Scientist: The target is an OmpR/PhoB-type domain-containing protein from Actinomycetota: MESASTPPAQWPTLSQTDCGVLRVLLSQHGRIISRDTIQRMAGLDSVSTRRVDAAIVVLRRILGADAVTTVRRRGWMLADDAVPATEELLAHQIETVK

The starting binder is a nanobody, numbered sequentially along its chain: QVQLVESGGGLVQAGGSLRLSCAASGSISNILGMGWYRQAPGKERELVAAILLISLIKYADSVKGRFTISRDNAKNTVYLQMNSLKPEDTAVYYCNFVLDTGSSEGFSYENYWGKGTPVTVSS

Computed backbone of the complex, before any changes:
């Protein structure tokens, strides 16, 4: 007798700020993007640049430590093998924002 | 303002094929997704196929292997190739675009819908 298995883990809901950083990293996957460029492209000019750093911490926690690589003196890069999970995570946010 | 124009629907015999097209016009910003939904009489609208973000493609289980979604980025157009059609595929098909409307307040998006194109599959 098979009971219902635990459904697959659902992606968490992200803040608009974290979603913005994620979207930039995804659109620029495979490229090293500076903090200032992420802030500008995510539309976060009116908030502290620390918001970018905070978002990176959140994204690593969800996607794994290796998903977002810090490149010393240059910025961050979304790893190519993290792209599928990143797409799923961001796509999940679209359904929750109306 | 964005307007979506669907085409390609109609009447077809079971086993046949149709190709739907949907072109977006107006103020097109960054496109996050394009897709097709359908609604049969007395039923809720359901996802048929979508292309999301970079390469994420989703299909309803009932159409996998028979339907193929594709896009032409230069024309802001999404297509649905429907093969091996069954009477159960009879519905009004709606295209959907998801556009990035992000601002200084962070990530945001809007859904745009076509008016629908009827598809009837006779047995």

Where does it sit?

Colleague: Its CDR2 lies against the target's Leu26, His29, Glu87, Glu88, Leu90 and Ala91, while CDR3 reaches the target's Gln16, Cys19, Arg23, Leu90 and Ile94. All structures and binding outcomes here are computed, not measured. Each design changes the best binder so far, the template.

Scientist: Are S55K and Y109L likely to strengthen binding?

Colleague: No, they probably weaken it greatly. In the template, Ser55 hydrogen-bonds to the target's Glu87, and Tyr109 rests on its Ile94. The variant has no reliable pose, so contacts cannot explain the loss.

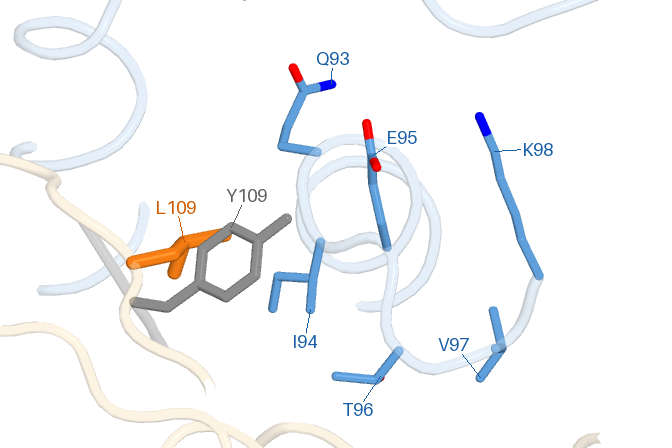
Y109L near the target's Ile94 and Glu95, with the old side chain gray, the new one orange and target residues blue. In every panel, a dashed line is a polar contact in that particular model; the text counts only contacts that most of the models share.

Scientist: How does N96I compare with the template?

Colleague: It is predicted to bind better and becomes the template. In CDR3, Asn96 makes no lasting contact, whereas isoleucine packs against the target's Thr96, plausibly offering a nonpolar partner for threonine's methyl group.

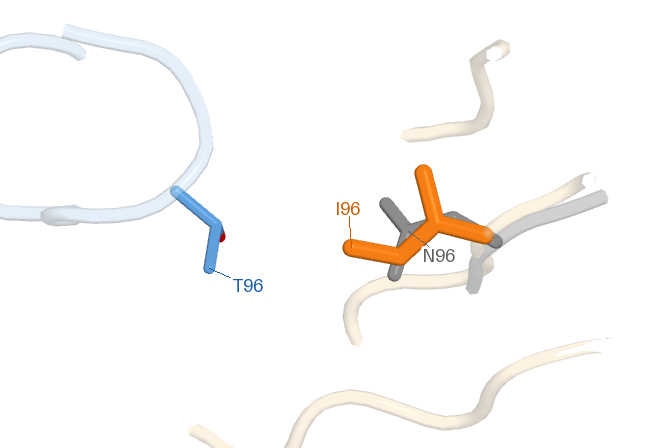
N96I beside the target's Thr96.

Scientist: Can F107S with N111S be considered beneficial?

Colleague: No, the pair is predicted to be very harmful. Ser107 hydrogen-bonds to the target's Arg23 but gives up the ring's packing on Cys19, Leu90 and Ile94. Ser111 loses asparagine's hold on the target's Thr96. Either loss could matter.

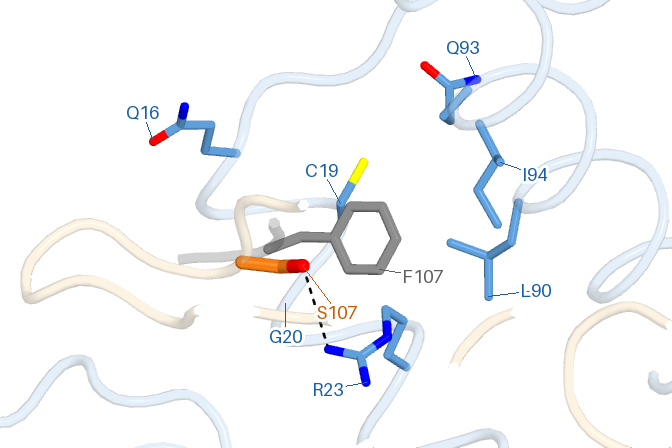
F107S near the target's Cys19, Arg23, Leu90 and Ile94.

Scientist: Should S55A and K58W tighten binding?

Colleague: No, they probably weaken it sharply. Alanine lacks the hydroxyl that Ser55 offers the target's Glu87, and bulky tryptophan replaces a lysine that only grazes the target. With no dependable pose, the cause stays open.

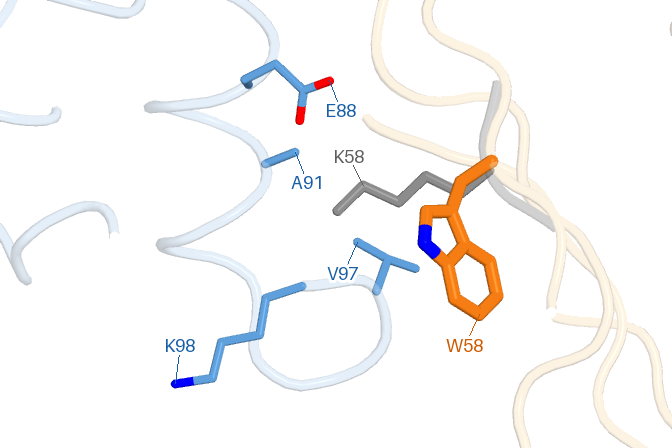
K58W laid onto the earlier pose, near the target's Glu88 and Val97.

Scientist: How does L52Y with F107Y measure up?

Colleague: It falls far short in predicted affinity. Tyr52 leaves the target's Val97 for Ala91, Ile94 and Glu95, while Tyr107 gains Gly20 and Arg23 but loses Ile94. The binder's Tyr37 and Ile96 lose contacts with the target's Thr96, so the larger side chains may disturb that stretch.

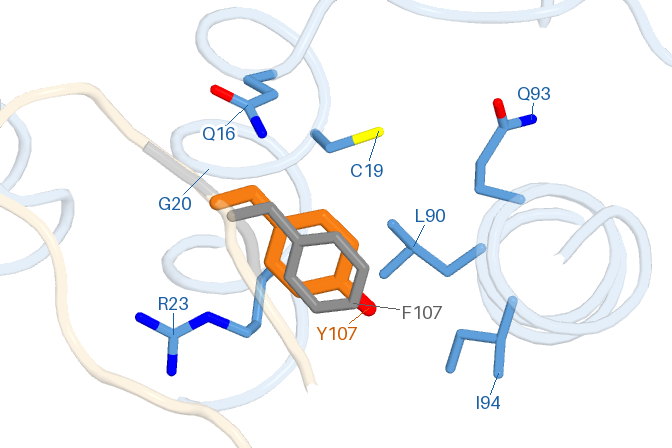
F107Y among the target's Gln16, Gly20, Arg23 and Leu90.

Scientist: Do I54N and N111S help?

Colleague: No, the prediction is weaker binding. Asn54 loses isoleucine's packing on the target's Leu26 and His29, and CDR2's backbone hydrogen bonds to Glu87 disappear. Ser111 keeps its contacts with the target's Thr96, which makes position 54 the likelier cause.

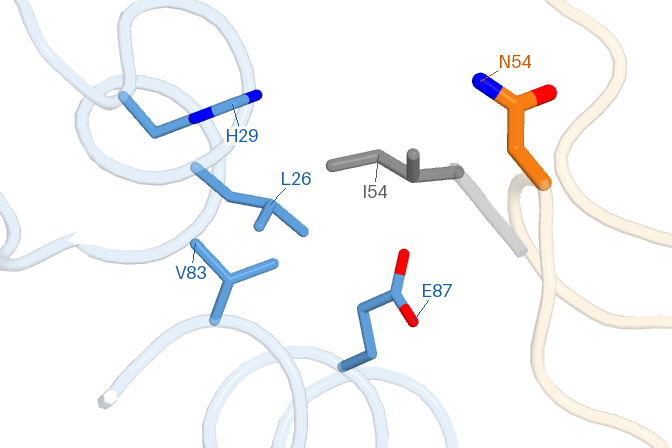
I54N near the target's Leu26, His29 and Glu87.

Scientist: Are S29F and S103G likely to improve binding?

Colleague: Yes, likely, and both enter the template. Position 29 in CDR1 has no stable contact before or after, and 103 in CDR3 only brushes the target's Ala42 and Gly43. CDR2's packing rearranges, but the contacts don't explain the gain.

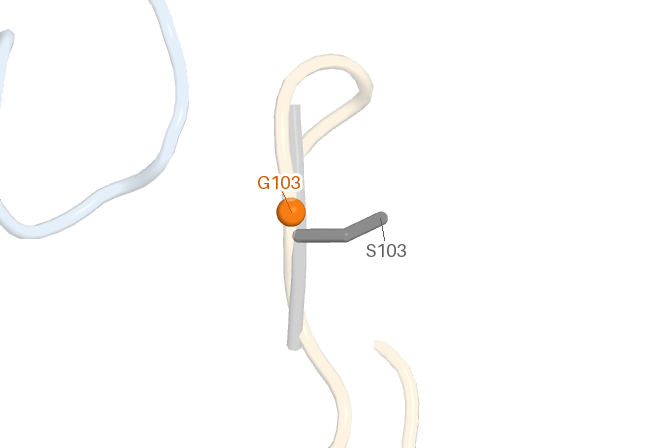
S103G, with no target residue close enough to draw.

Scientist: Where does K58Y with N111G stand against the template?

Colleague: Far below it in modelled affinity. Lys58 now forms a salt bridge with the target's Glu88, which uncharged tyrosine cannot replace. Glycine has no side chain to keep Asn111's hydrogen bond and packing with the target's Thr96.

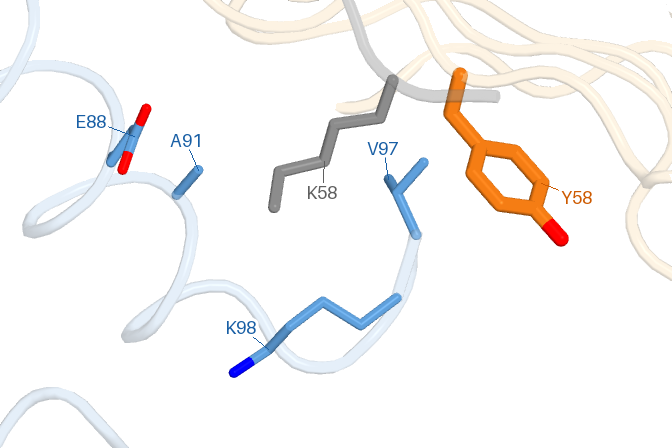
K58Y near the target's Glu88, Ala91 and Val97.

Scientist: Is G106D beneficial?

Colleague: No, it is predicted to be strongly detrimental. Gly106 makes a backbone hydrogen bond with the target's Gly43. Aspartate loses it and leans on Gln16, while the binder's Phe107 comes off Ile94. This close approach may need glycine's small size or flexibility.

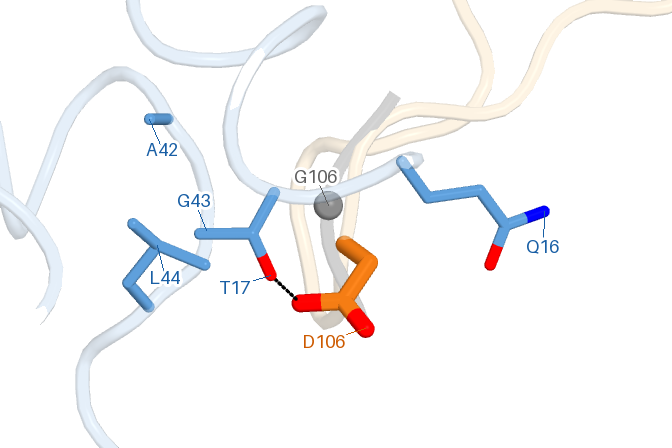
G106D near the target's Gln16 and Gly43.

Scientist: Might L56G and D100N strengthen binding?

Colleague: No, they probably weaken it severely, and the binder adopts a different pose. Gly56 loses leucine's contacts with the target's Glu87 and Glu88, while neutral Asn100 forfeits aspartate's salt bridge to the target's Arg23.

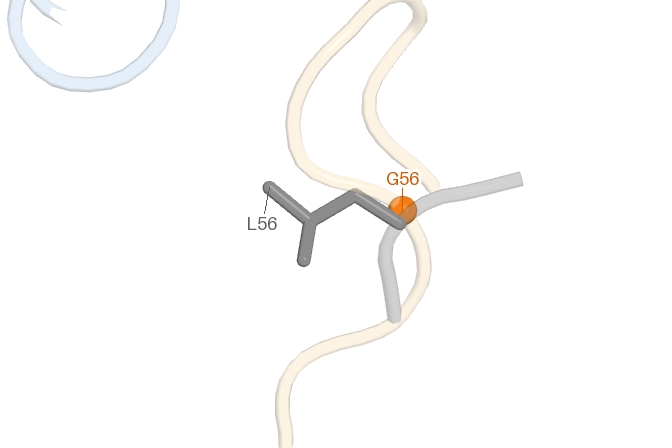
L56G with the old binder laid onto the new pose and no target residue close enough to draw.

Scientist: How does F107L compare?

Colleague: Its predicted binding is far weaker. Leucine keeps a backbone hydrogen bond with the target's Gln16 and packs on Cys19 and Arg23, but no longer reaches Leu90 or Ile94. Being nonpolar seems insufficient here without the ring's reach and shape.

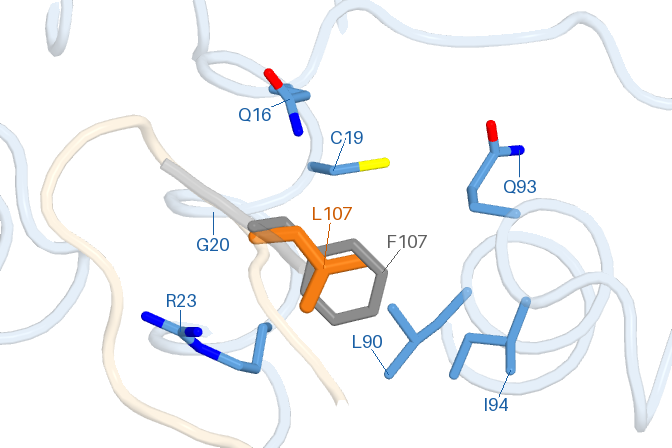
F107L among the target's Cys19, Arg23, Leu90 and Ile94.

Scientist: Can L53W with Y109N be called an improvement?

Colleague: No, it is expected to bind much worse. Trp53 touches more than leucine does, including the target's Leu90, Ala91 and Ile94. However, Asn109 loses tyrosine's packing on Ile94 and hydrogen bond to Glu95's backbone, and the binder's Phe107 leaves Leu90. Crowding or the lost tyrosine could be responsible.

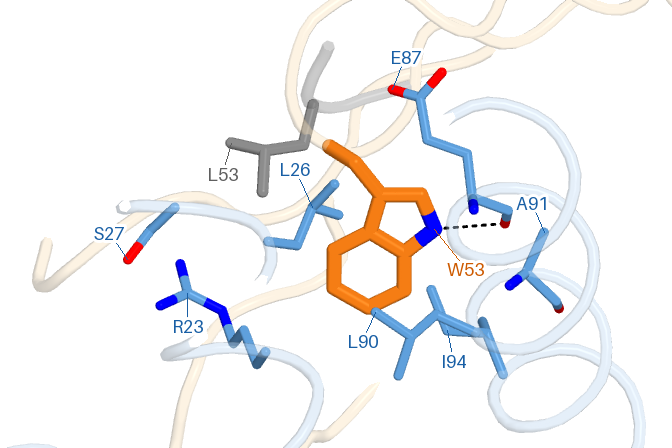
L53W among the target's Leu26, Leu90, Ala91 and Ile94.

Scientist: Are L53F and S104D likely to strengthen binding?

Colleague: Yes, likely, and this becomes the template. Leu53 packs on the target's Leu26 and Ser27, whereas phenylalanine spans Leu26, Glu87, Leu90, Ala91 and Ile94. Position 104 only skims the target either way. The ring plausibly fills a largely nonpolar patch, though neither change is tested alone.

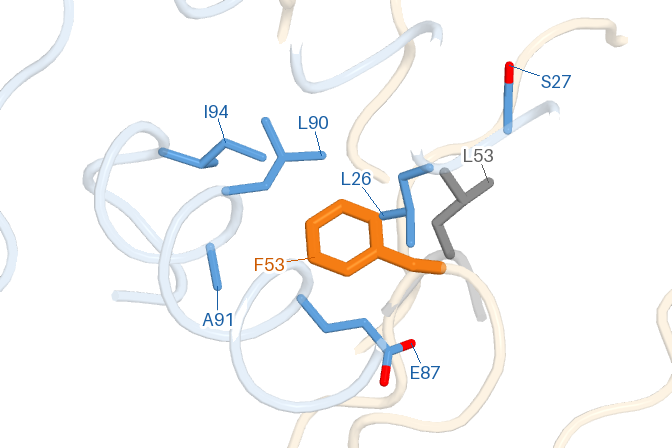
L53F among the target's Leu26, Glu87, Leu90, Ala91 and Ile94.

Scientist: How does L52I with G103I fare against it?

Colleague: It falls short in the prediction. Ile52 keeps the target's Val97 and adds Ala91, while Ile103 gains a backbone hydrogen bond with the target's Gly43. Those added contacts don't account for the decline.

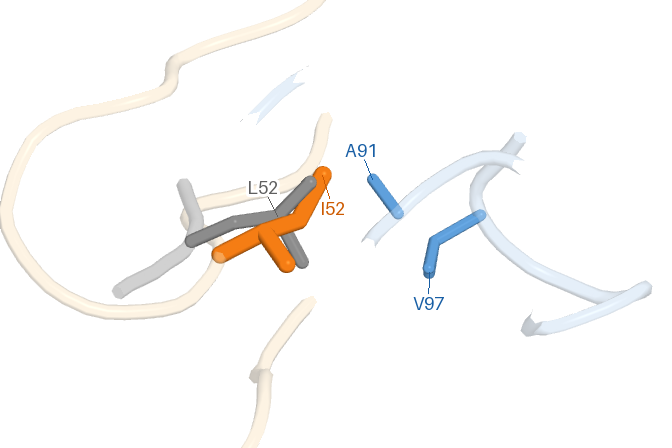
L52I beside the target's Ala91 and Val97.

Scientist: Are L52W and I54F helpful?

Colleague: No, a large loss is predicted. Phe54 keeps isoleucine's contacts, but Trp52 trades the target's Val97 for Ala91 and Ile94. The binder's Tyr37 and Asn111 lose hydrogen bonds to the target's Thr96. As with tyrosine, a large ring at 52 may unsettle that stretch.

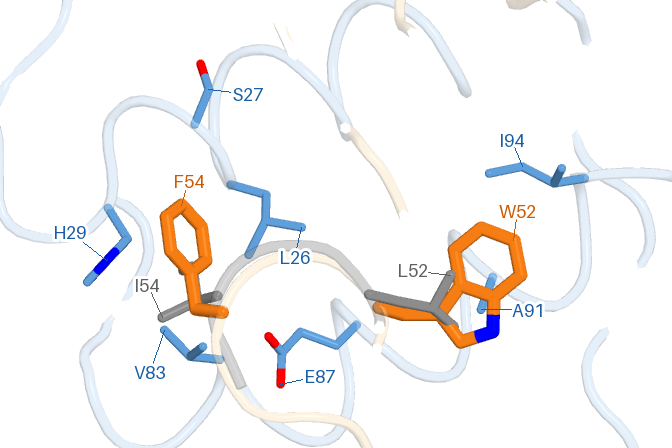
I54F and L52W near the target's Leu26, His29, Ala91 and Ile94.

Scientist: Would K58Q and G106I strengthen binding?

Colleague: No, they probably weaken it greatly. Gln58 loses the salt bridge to the target's Glu88. Ile106 packs on the target's Gln16 and Leu44 but, like aspartate, loses the bond to Gly43. The binder's Phe107 also loses its backbone pairing with Gln16.

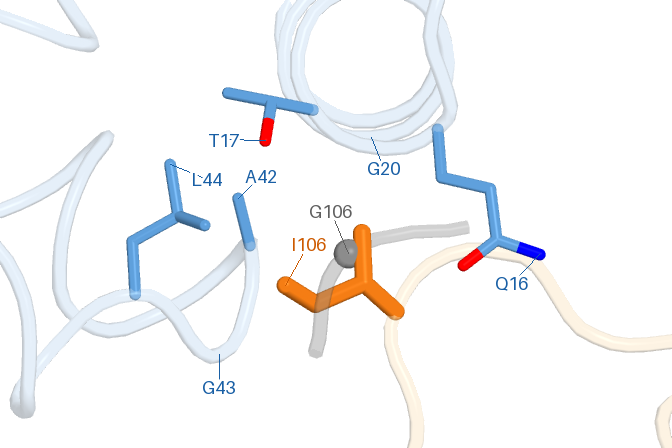
G106I near the target's Gln16, Gly43 and Leu44.

Scientist: How does L52Y with F53P compare?

Colleague: It trails far behind in predicted affinity, and the pose shifts. Tyr52 moves from the target's Val97 to Glu87 and Ala91. Pro53 gives up the ring's broad packing and barely meets Glu87. Proline also lacks a backbone NH and may distort CDR2.

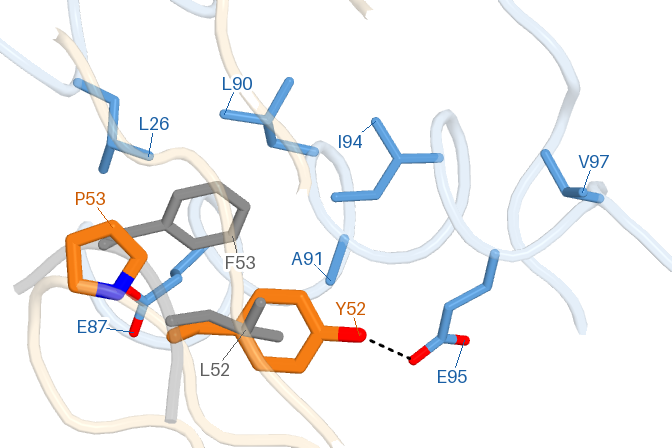
F53P and L52Y near the target's Leu26, Glu87, Ala91 and Val97.

Scientist: Can I54T with D104S be regarded as beneficial?

Colleague: No, it is predicted to be detrimental. Thr54 keeps the target's Leu26 and hydrogen-bonds to Glu87, but loses His29 and the backbone bond to Glu87. Restored Ser104 hardly touches the target. As with asparagine, polarity at 54 may be the cost.

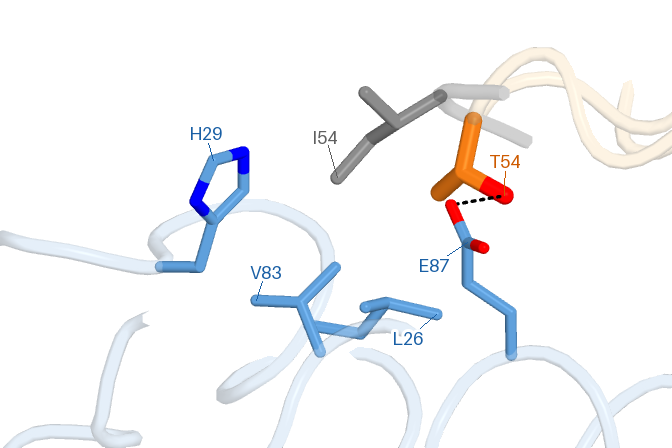
I54T near the target's Leu26, His29 and Glu87.

Scientist: Which design is best overall?

Colleague: The one carrying S29F, L53F, N96I, S103G and S104D, with a confidently modelled interface and far better predicted binding than the start: QVQLVESGGGLVQAGGSLRLSCAASGSIFNILGMGWYRQAPGKERELVAAILFISLIKYADSVKGRFTISRDNAKNTVYLQMNSLKPEDTAVYYCIFVLDTGGDEGFSYENYWGKGTPVTVSS

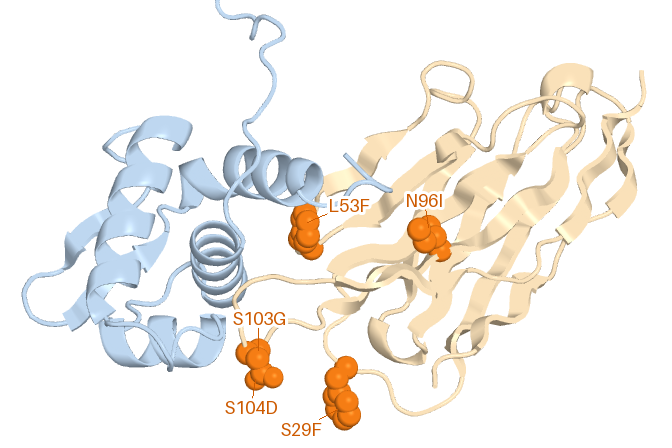
The final complex, with the target pale blue, the binder pale orange and side chains that differ from the start as orange spheres.

Scientist: What does this target want from a binder?

Colleague: The predictions favor phenylalanines at binder positions 53 and 107, covering the nonpolar surface around the target's Leu90 and Ile94. In CDR2, they favor Ile54 against the target's Leu26 and His29, with Ser55 and the neighbouring backbone hydrogen-bonding to Glu87. The binder's Lys58 and Asp100 supply opposite charges for the target's Glu88 and Arg23. Its Tyr37, Leu52, Ile96, Tyr109 and Asn111 hold the target's stretch from Ile94 to Val97 through packing and hydrogen bonds.

Changes made alone support isoleucine at 96, glycine at 106 and phenylalanine at 107 most directly. Paired changes argue, less firmly, against large rings at 52, proline at 53, polar residues at 54 and removing either salt bridge.